The surface this binder covers is a sheet of beta strands and its bordering loops, where hydrophobic side chains lie among acidic ones. It belongs to a DUF4352 domain-containing protein from Acinetobacter rudis.

Target sequence: MITVNSYAEKLEIISSWFDEGPSNDEGIPLYVFTINLTQVDHKLIGEYCYVSNYGKRDDCNNPIRGKKISTGLYQVDFNSSFGGKNGLAEIKFLDKKMYWIVHRFPRYGAYSIPKESTLVLD

The 75-residue minibinder meets it with two helices and their connecting loop.

Starting sequence: DDEEAEELARLLNEALRPLFRRLMRRAFRPPIRADDDDEDEDEVASRRFLQRDIIKMYFDLREDLAEFFEELARQ

Here is the predicted structure of the unmutated complex.
């Protein structure tokens, strides 16, 4: 017997999100923030990379894991490659944009992650 | 002249951004396929390093273009 459950389809939604900061007088961006995600069921998994200080500081290869709070709204946890742990952020998807806001910066170590960002879907 | 060089640099920087985004999107392989225990760990690690390397390369290219047009403007 096959029960076709609309919840049972394992739809993976793969997306990449990008925010480039303003450029200095030489045309070098202040930062680039990327978040790459897979959405499956009510969960997010993915990673972030934040290159800042005009390319001179990178905080990359950092897993993100999250759960859906409501339609288009996710709470995610993350660590920083600089050692900070247990960061907590909120991701909201609206109109082909992703709104990122940190509710709790990583603790017990350093980090380089923006408090807020609006990323665009590539 | 100097104004034309600055405009060309601006146009090139704007053209590079979507190309870079396309490269970044193609480099990302979601970890979900790694739920098999026999997944090649070197391949997974390589994808993550590639992402950072692409972003760093983007900054290097923006810097090289800035130096090129700055030198062009001096002539």
């Amino acid at each position: 017997m096959i029960t076709v459950n609309s919840y049972a389809e394992k739809l993976e939604i793969i997306s990449s999100w990008f925010d480039e900061g303003p450029s200095n007088d030489e045309g070098i961006p202040l930062y680039v923030f990327t978040i790459n995600l897979t959405q499956v069921d009510h969960k997010l998994i993915g990673e972030y990379c934040y290159v800042s200080n005009y390319g001179k500081r990178d905080d990359c290869n950092n897993p993100i894991r999250g759960k859906k709070i409501s339609t288009g709204l996710y709470q995610v946890d993350f660590n920083s490659s600089f050692g900070g742990k247990n960061g907590l952020a909120e991701i909201k998807f609206l109109d082909k944009k992703m709104y990122w806001i940190v509710h709790r910066f990583p603790r017990y170590g350093a980090y380089s992650i923006p408090k807020e960002s609006t990323l665009v879907l590539d | 002249d100097d104004e034309e060089a600055e405009e060309l640099a601006r146009l090139l920087n704007e053209a590079l951004r979507p190309l870079f985004r396309r490269l970044m999107r193609r480099a990302f392989r979601p970890p979900i396929r790694a739920d098999d225990d026999d997944e090649d760990e070197d391949e997974v690690a390589s994808r993550r390093f590639l992402q950072r390397d692409i972003i760093k390369m983007y900054f290097d290219l923006r810097e090289d273009l800035a130096e090129f047009f700055e030198e062009l403007a001096r002539q």

All structures and outcomes here are computed, with nothing measured in a laboratory. Each trial makes substitutions in the parent sequence, meaning the best binder so far, and they carry forward only where stated.

Trial 1. Binder Tyr58 hydrogen-bonds to target Glu20, while binder Arg62 forms a salt bridge with it and hydrogen-bonds to target Ser23 and the Gly27 backbone. Do Y58L and R62K weaken binding?

Prediction: Yes, greatly. The binder can no longer be placed reliably. Leucine lacks the hydroxyl and lysine the branched guanidinium group, so this polar network probably unravels.

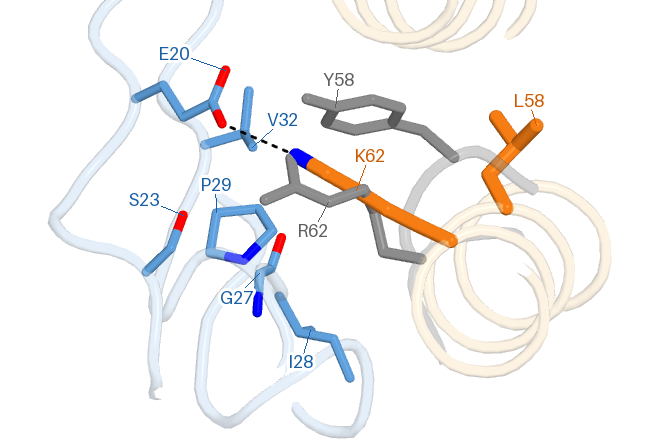
Y58L and R62K near target Glu20 and Ser23, with old side chains gray, new ones orange and target residues blue. The close-ups each come from a single predicted structure, whose polar contacts are dashed; the text goes by what most predictions agree on, which may be fewer bonds.

Trial 2. Binder Arg21 touches target Phe18 and Asp122, and binder Arg52 pairs with target Asp58. How do R21K and R52T change binding?

Prediction: They erode it. The lysine keeps both contacts. The threonine hydrogen-bonds to target Asn61, which may not repay the lost salt bridge.

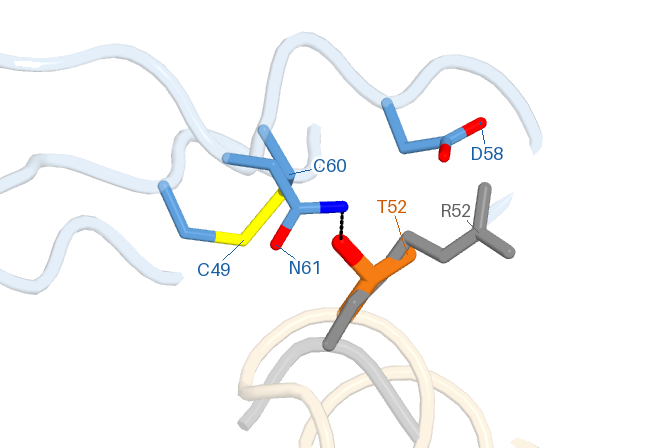
R52T beside target Asp58, Cys60 and Asn61.

Trial 3. Binder Arg17 and Arg62, on separate helices, both form salt bridges with target Glu20. If the parent sequence acquires R17K and R62Y, which way does binding move?

Prediction: Sharply downward, most likely. No dependable arrangement emerges. Lysine stays positive, but tyrosine offers the glutamate no countercharge, a plausible cost.

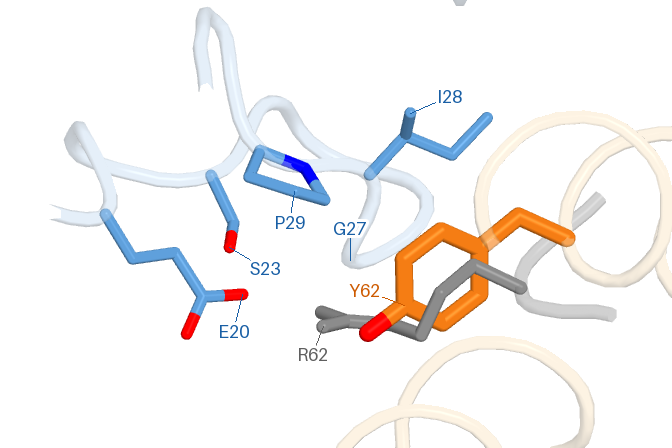
R62Y with target Glu20, Ser23 and Gly27.

Trial 4. Binder Tyr58 contacts target Glu20 and Val32, while binder Phe59 nestles among target Pro29, Tyr31, Val32, Val51 and Tyr54. Would Y58N and F59Y tighten or loosen the grip?

Prediction: Loosen it considerably. The binder's position becomes uncertain. Asparagine may be too short to replace tyrosine, and an added hydroxyl may suit the hydrophobic pocket poorly.

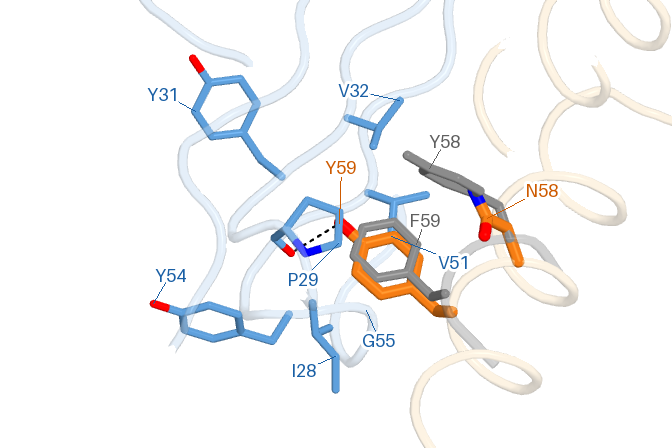
Y58N and F59Y among target Pro29, Val32, Val51 and Tyr54.

Trial 5. Binder Arg62 links target Glu20, Ser23 and Gly27, and binder Glu63 rests against target Ile28. Are R62F and E63K likely to reinforce the interaction?

Prediction: No, they likely undermine it severely. The new contacts cannot be read with confidence, but phenylalanine can make none of arginine's polar bonds, which probably contributes.

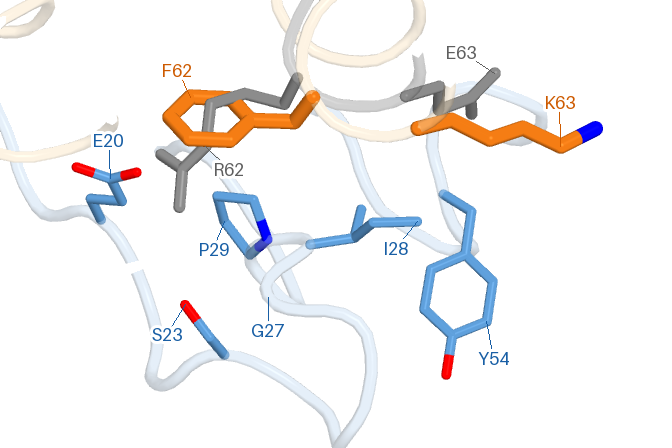
R62F and E63K near target Glu20, Ser23 and Ile28.

Trial 6. On the binder's second helix, Phe49 grazes target Asn61, and Lys56 bonds to target Asp58 and the Gly55 backbone. Would F49D and K56H strengthen the grip?

Prediction: Yes, they strengthen it. The histidine hydrogen-bonds to target Asp58 and leans on target Val51, while the aspartate only brushes Asn61. A polar ring may suit this border between charged and hydrophobic surface, though either substitution could be responsible. Both enter the parent sequence.

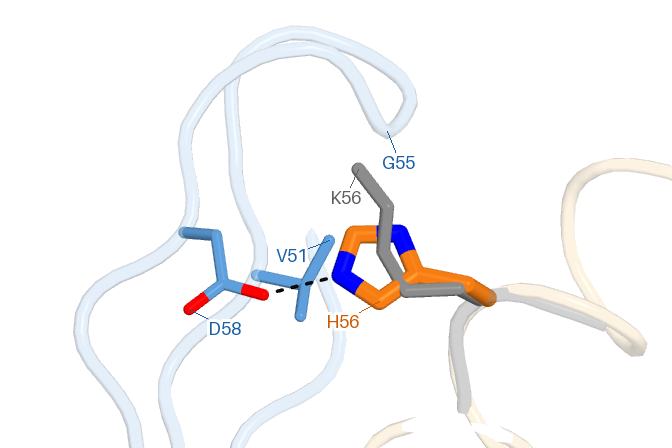
K56H beside target Val51, Gly55 and Asp58.

Trial 7. Binder Phe59 fills the target's hydrophobic pocket, and binder Arg62 holds target Glu20 and the adjoining loop. Do F59I and R62Y weaken binding?

Prediction: Yes, substantially. The complex has no trustworthy geometry, perhaps because aromatic packing and a salt bridge are removed together.

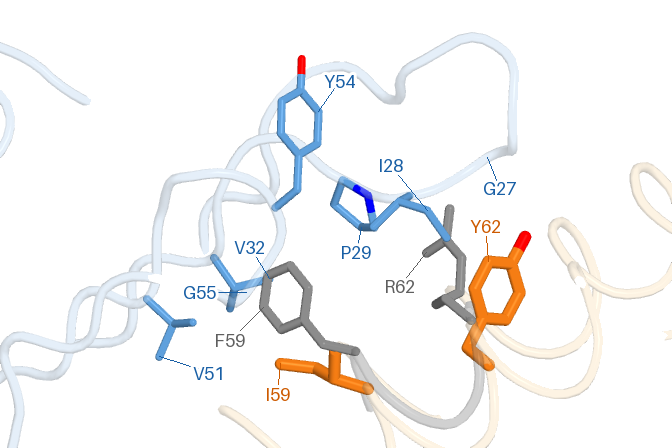
F59I and R62Y laid onto the earlier design's pose, near target Gly27, Pro29 and Val32.

Trial 8. Binder Met24, on the first helix, lies against target Phe18, and binder Phe59 occupies the pocket around target Val32. How do M24N and F59I change binding?

Prediction: They erode it badly. Where the binder sits is unclear. Reduced hydrophobic contact on both helices is a possible cause.

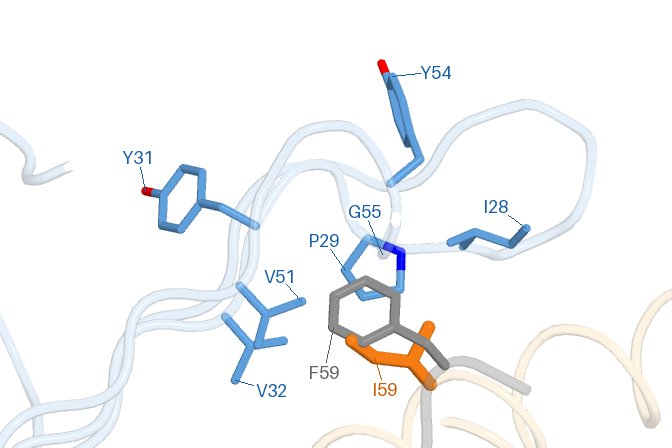
F59I among target Pro29, Tyr31, Val32 and Tyr54.

Trial 9. Binder Met24 touches target Phe18, and Phe28 in the binder's loop meets target Ile14, Asn36 and Leu37. With M24N and F28Y, which way would binding move?

Prediction: Probably nowhere. The asparagine makes only glancing contacts, while the tyrosine keeps the ring's partners, adds target Glu47 and hydrogen-bonds to target Thr38. A loss and a gain may cancel, or both may be small. Neither substitution is kept.

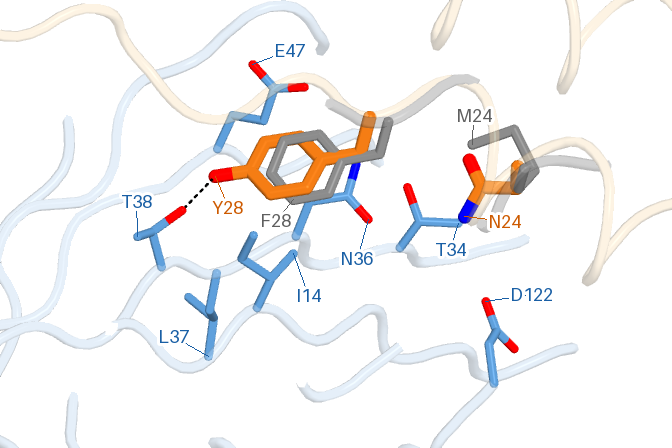
M24N and F28Y near target Ile14, Asn36 and Thr38.

Trial 10. In the binder's loop, Pro30 rests on target Ile14 and Arg33 skims target Glu12. Would P30W and R33E tighten or loosen the grip?

Prediction: Loosen it. The tryptophan finds no lasting partner, and the glutamate hardly reaches target Ile45. Proline's compact, rigid ring may help seat the loop in a way that bulk cannot.

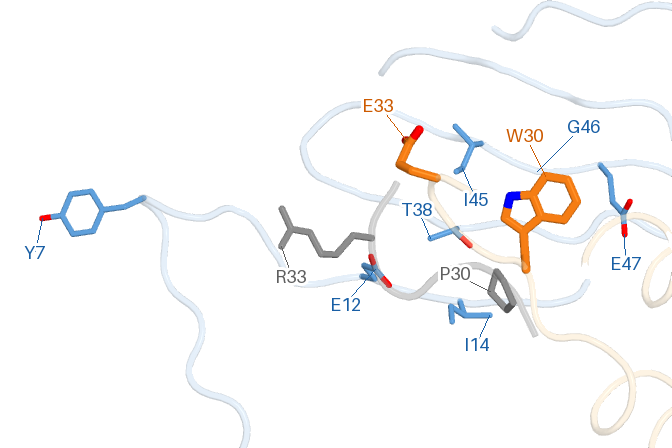
P30W and R33E with target Glu12, Ile14 and Ile45.

Trial 11. Binder Arg25 touches target Asp122, and binder Tyr58 contacts target Glu20 and Val32. Is the interaction likely to be reinforced by R25Y and Y58R?

Prediction: No, it is likely much undermined. No clear binding arrangement remains. Arginine could in principle pair with the glutamate, but may be a poor substitute for a ring that also covers valine.

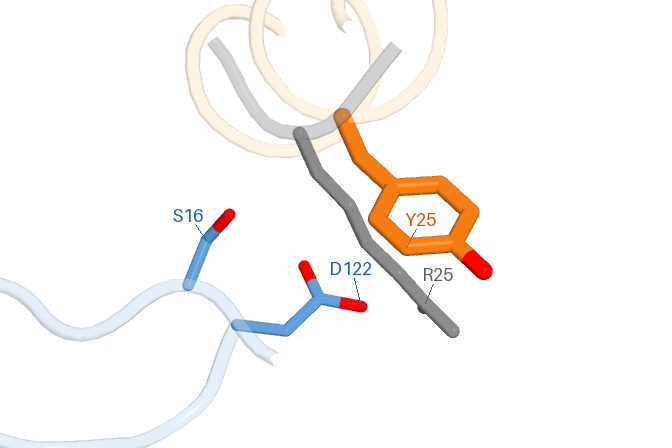
R25Y laid onto the earlier design's pose, beside target Ser16 and Asp122.

Trial 12. Binder Arg52 pairs with target Asp58, and binder Phe59 spans the pocket from target Pro29 to Tyr54. Would R52I and F59I strengthen the grip?

Prediction: No, they weaken it. Binder Ile52 retains only target Cys60, and binder Ile59 only target Val32 and Gly55. The missing salt bridge and underfilled pocket are likely reasons.

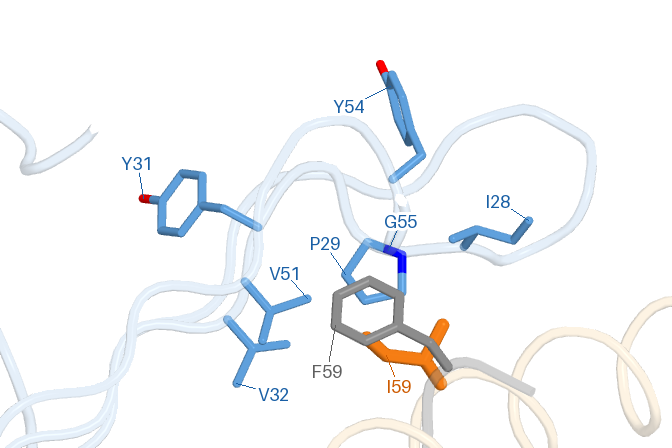
F59I with target Val32, Val51 and Gly55.

Trial 13. Asp35 in the binder's loop brushes target Lys10, while binder Phe59 reaches target Pro29, Tyr31 and Tyr54. Do D35Q and F59I weaken binding?

Prediction: Yes, markedly. The glutamine has no stable contact. The isoleucine keeps target Val32, Val51 and Gly55 but loses the proline and both tyrosines, suggesting that shape matters here as well as hydrophobicity.

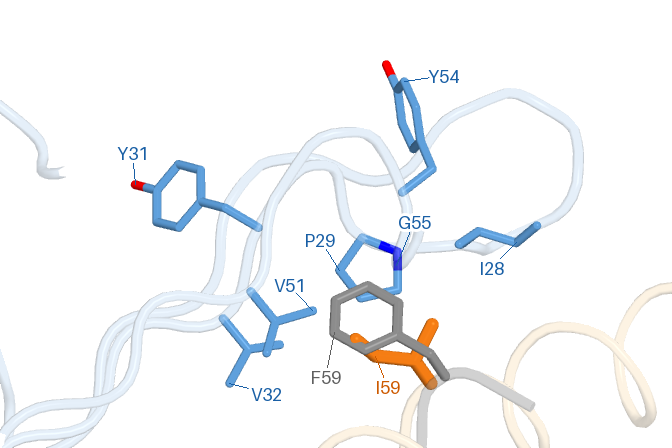
F59I beside target Pro29, Tyr31, Val51 and Tyr54.

Trial 14. Binder Arg21 lies against target Phe18 and Asp122, and binder Arg33 just reaches target Glu12. How do R21H and R33M change binding?

Prediction: They boost it. The histidine keeps both partners and adds a hydrogen bond to Asp122. The methionine settles on target Val40 and Ile45, and binder Pro31 gains target Asn36 and Leu37. The new bond and a better seated loop may both help. Both substitutions join the parent sequence.

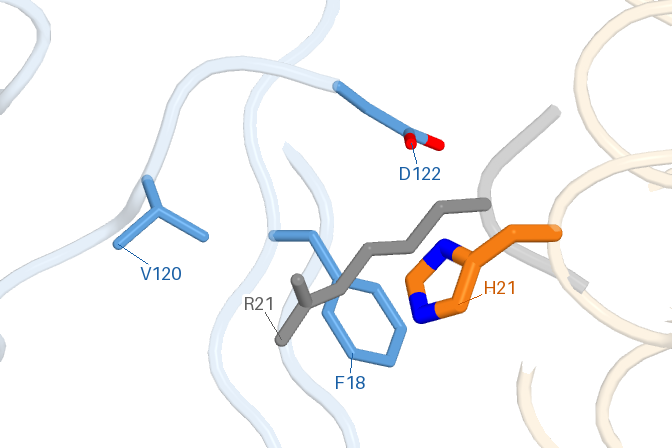
R21H near target Phe18, Val120 and Asp122.

Trial 15. Binder His21 hydrogen-bonds to target Asp122, while binder Ile54 has no consistent target partner. If the parent sequence takes on H21R and I54L, where does binding go?

Prediction: Downward, most likely. The arginine touches target Phe18 and Asp122 without that bond, and the leucine stays uninvolved. This supports a role for histidine, although the second substitution prevents a clean test.

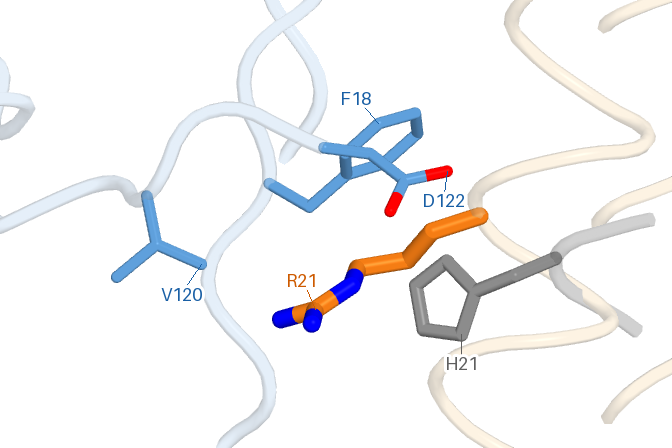
H21R near target Phe18, Val120 and Asp122.

Trial 16. Binder Gln51 hydrogen-bonds to target Asn36, and binder Arg52 forms a salt bridge with target Asp58. Would Q51H and R52N tighten or loosen the grip?

Prediction: Loosen it greatly. The histidine instead meets target Cys49, the asparagine bonds to target Asn61, and the binder's loop sheds contacts. The new interactions apparently cannot replace those of the longer side chains.

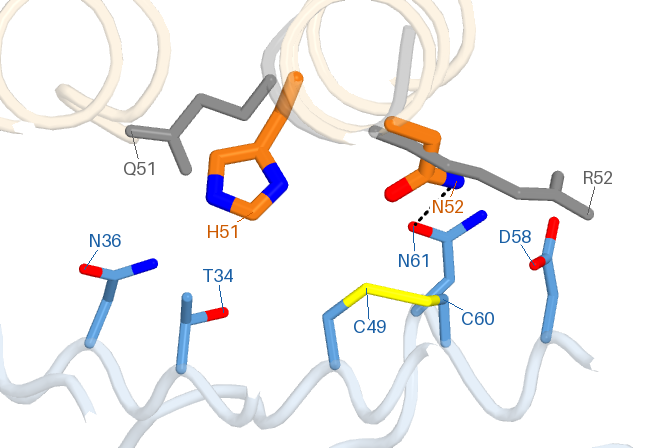
Q51H and R52N among target Asn36, Cys49, Asp58 and Asn61.

Trial 17. Binder Met24 now only grazes target Thr34, and Asp36 in the binder's loop has no regular target contact. Are M24N and D36R likely to reinforce the interaction?

Prediction: No, they likely undermine it heavily. Neither new side chain engages firmly, so their own contacts do not explain the drop. Binder Phe28 and Pro31 lose partners, hinting at an indirect effect.

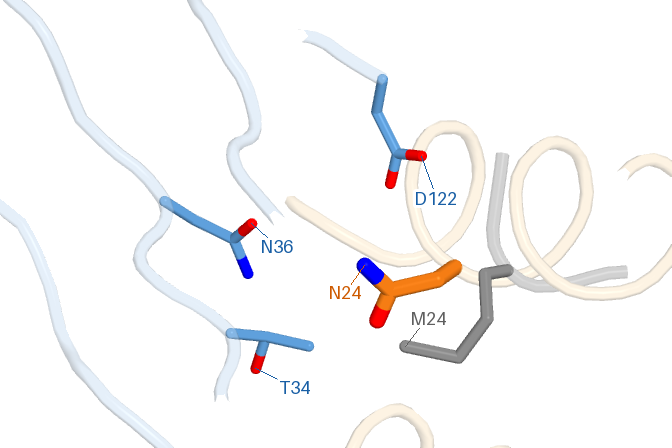
M24N beside target Thr34, Asn36 and Asp122.

Trial 18. Binder Met24 skims target Thr34, and binder Phe59 contacts the pocket lined by target Pro29, Tyr31 and Tyr54. Would M24N and F59I strengthen the grip?

Prediction: No, they weaken it sharply. The asparagine makes only faint contacts, and the isoleucine again misses those pocket residues, which probably accounts for part of the loss.

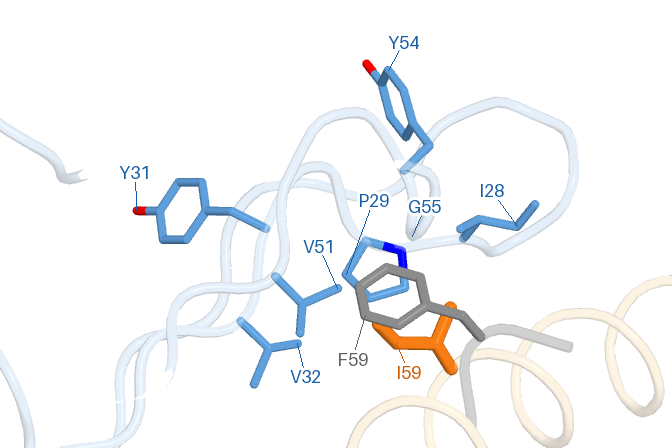
F59I among target Pro29, Tyr31, Val32 and Tyr54.

Trial 19. Binder Met24 lightly touches target Thr34, and Leu50 on the binder's second helix makes no persistent target contact. Do M24N and L50H weaken binding?

Prediction: Yes, by a wide margin. Neither replacement gains a firm partner, while binder Arg25 loses its salt bridge to target Asp122. Removing hydrophobic side chains might disturb the binder's own packing, but the contacts leave the cause open.

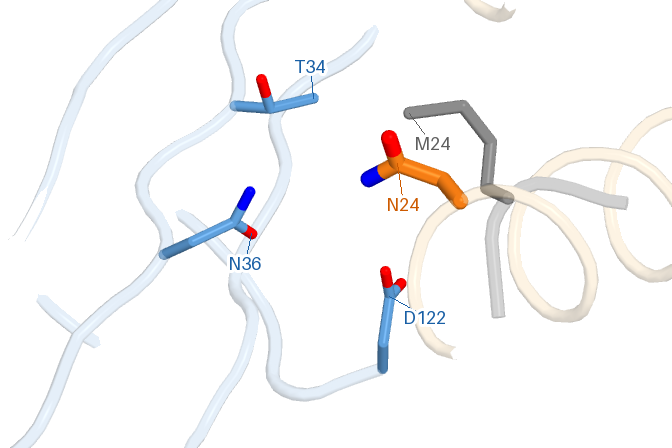
M24N with target Thr34, Asn36 and Asp122.

The best design carries R21H, R33M, F49D and K56H. It has a confidently modelled interface and is predicted to bind far better than the start.

Best sequence: DDEEAEELARLLNEALRPLFHRLMRRAFRPPIMADDDDEDEDEVASRRDLQRDIIHMYFDLREDLAEFFEELARQ

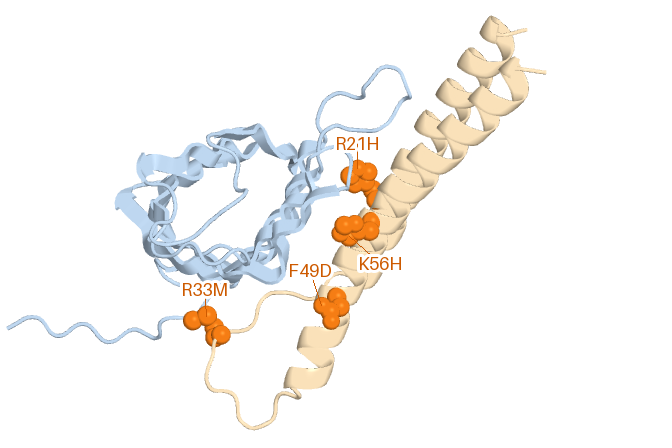
The whole final complex, with the target pale blue, the binder pale orange and side chains that differ from the start as orange spheres.

The predictions favor a second helix that fills the target's hydrophobic pocket with binder Phe59 and engages target Glu20 through binder Tyr58 and Arg62. Along that helix, they favor binder Gln51 reaching target Asn36, and binder Arg52 and His56 sharing target Asp58. Binder Asp49, introduced with His56, hydrogen-bonds to target Asn61 in the best design. Elsewhere they favor binder His21 against target Phe18 and Asp122, and a binder loop with compact Pro30 on target Ile14 and hydrophobic Met33 on target Val40 and Ile45.

Since the substitutions come in pairs, these individual preferences remain inferences. On the binder, the predictions argue against replacing Tyr58 or Arg62, shrinking Phe59 to isoleucine, or removing the charge of Arg52. Asparagine in place of binder Met24 also looks risky, being tolerated only alongside F28Y.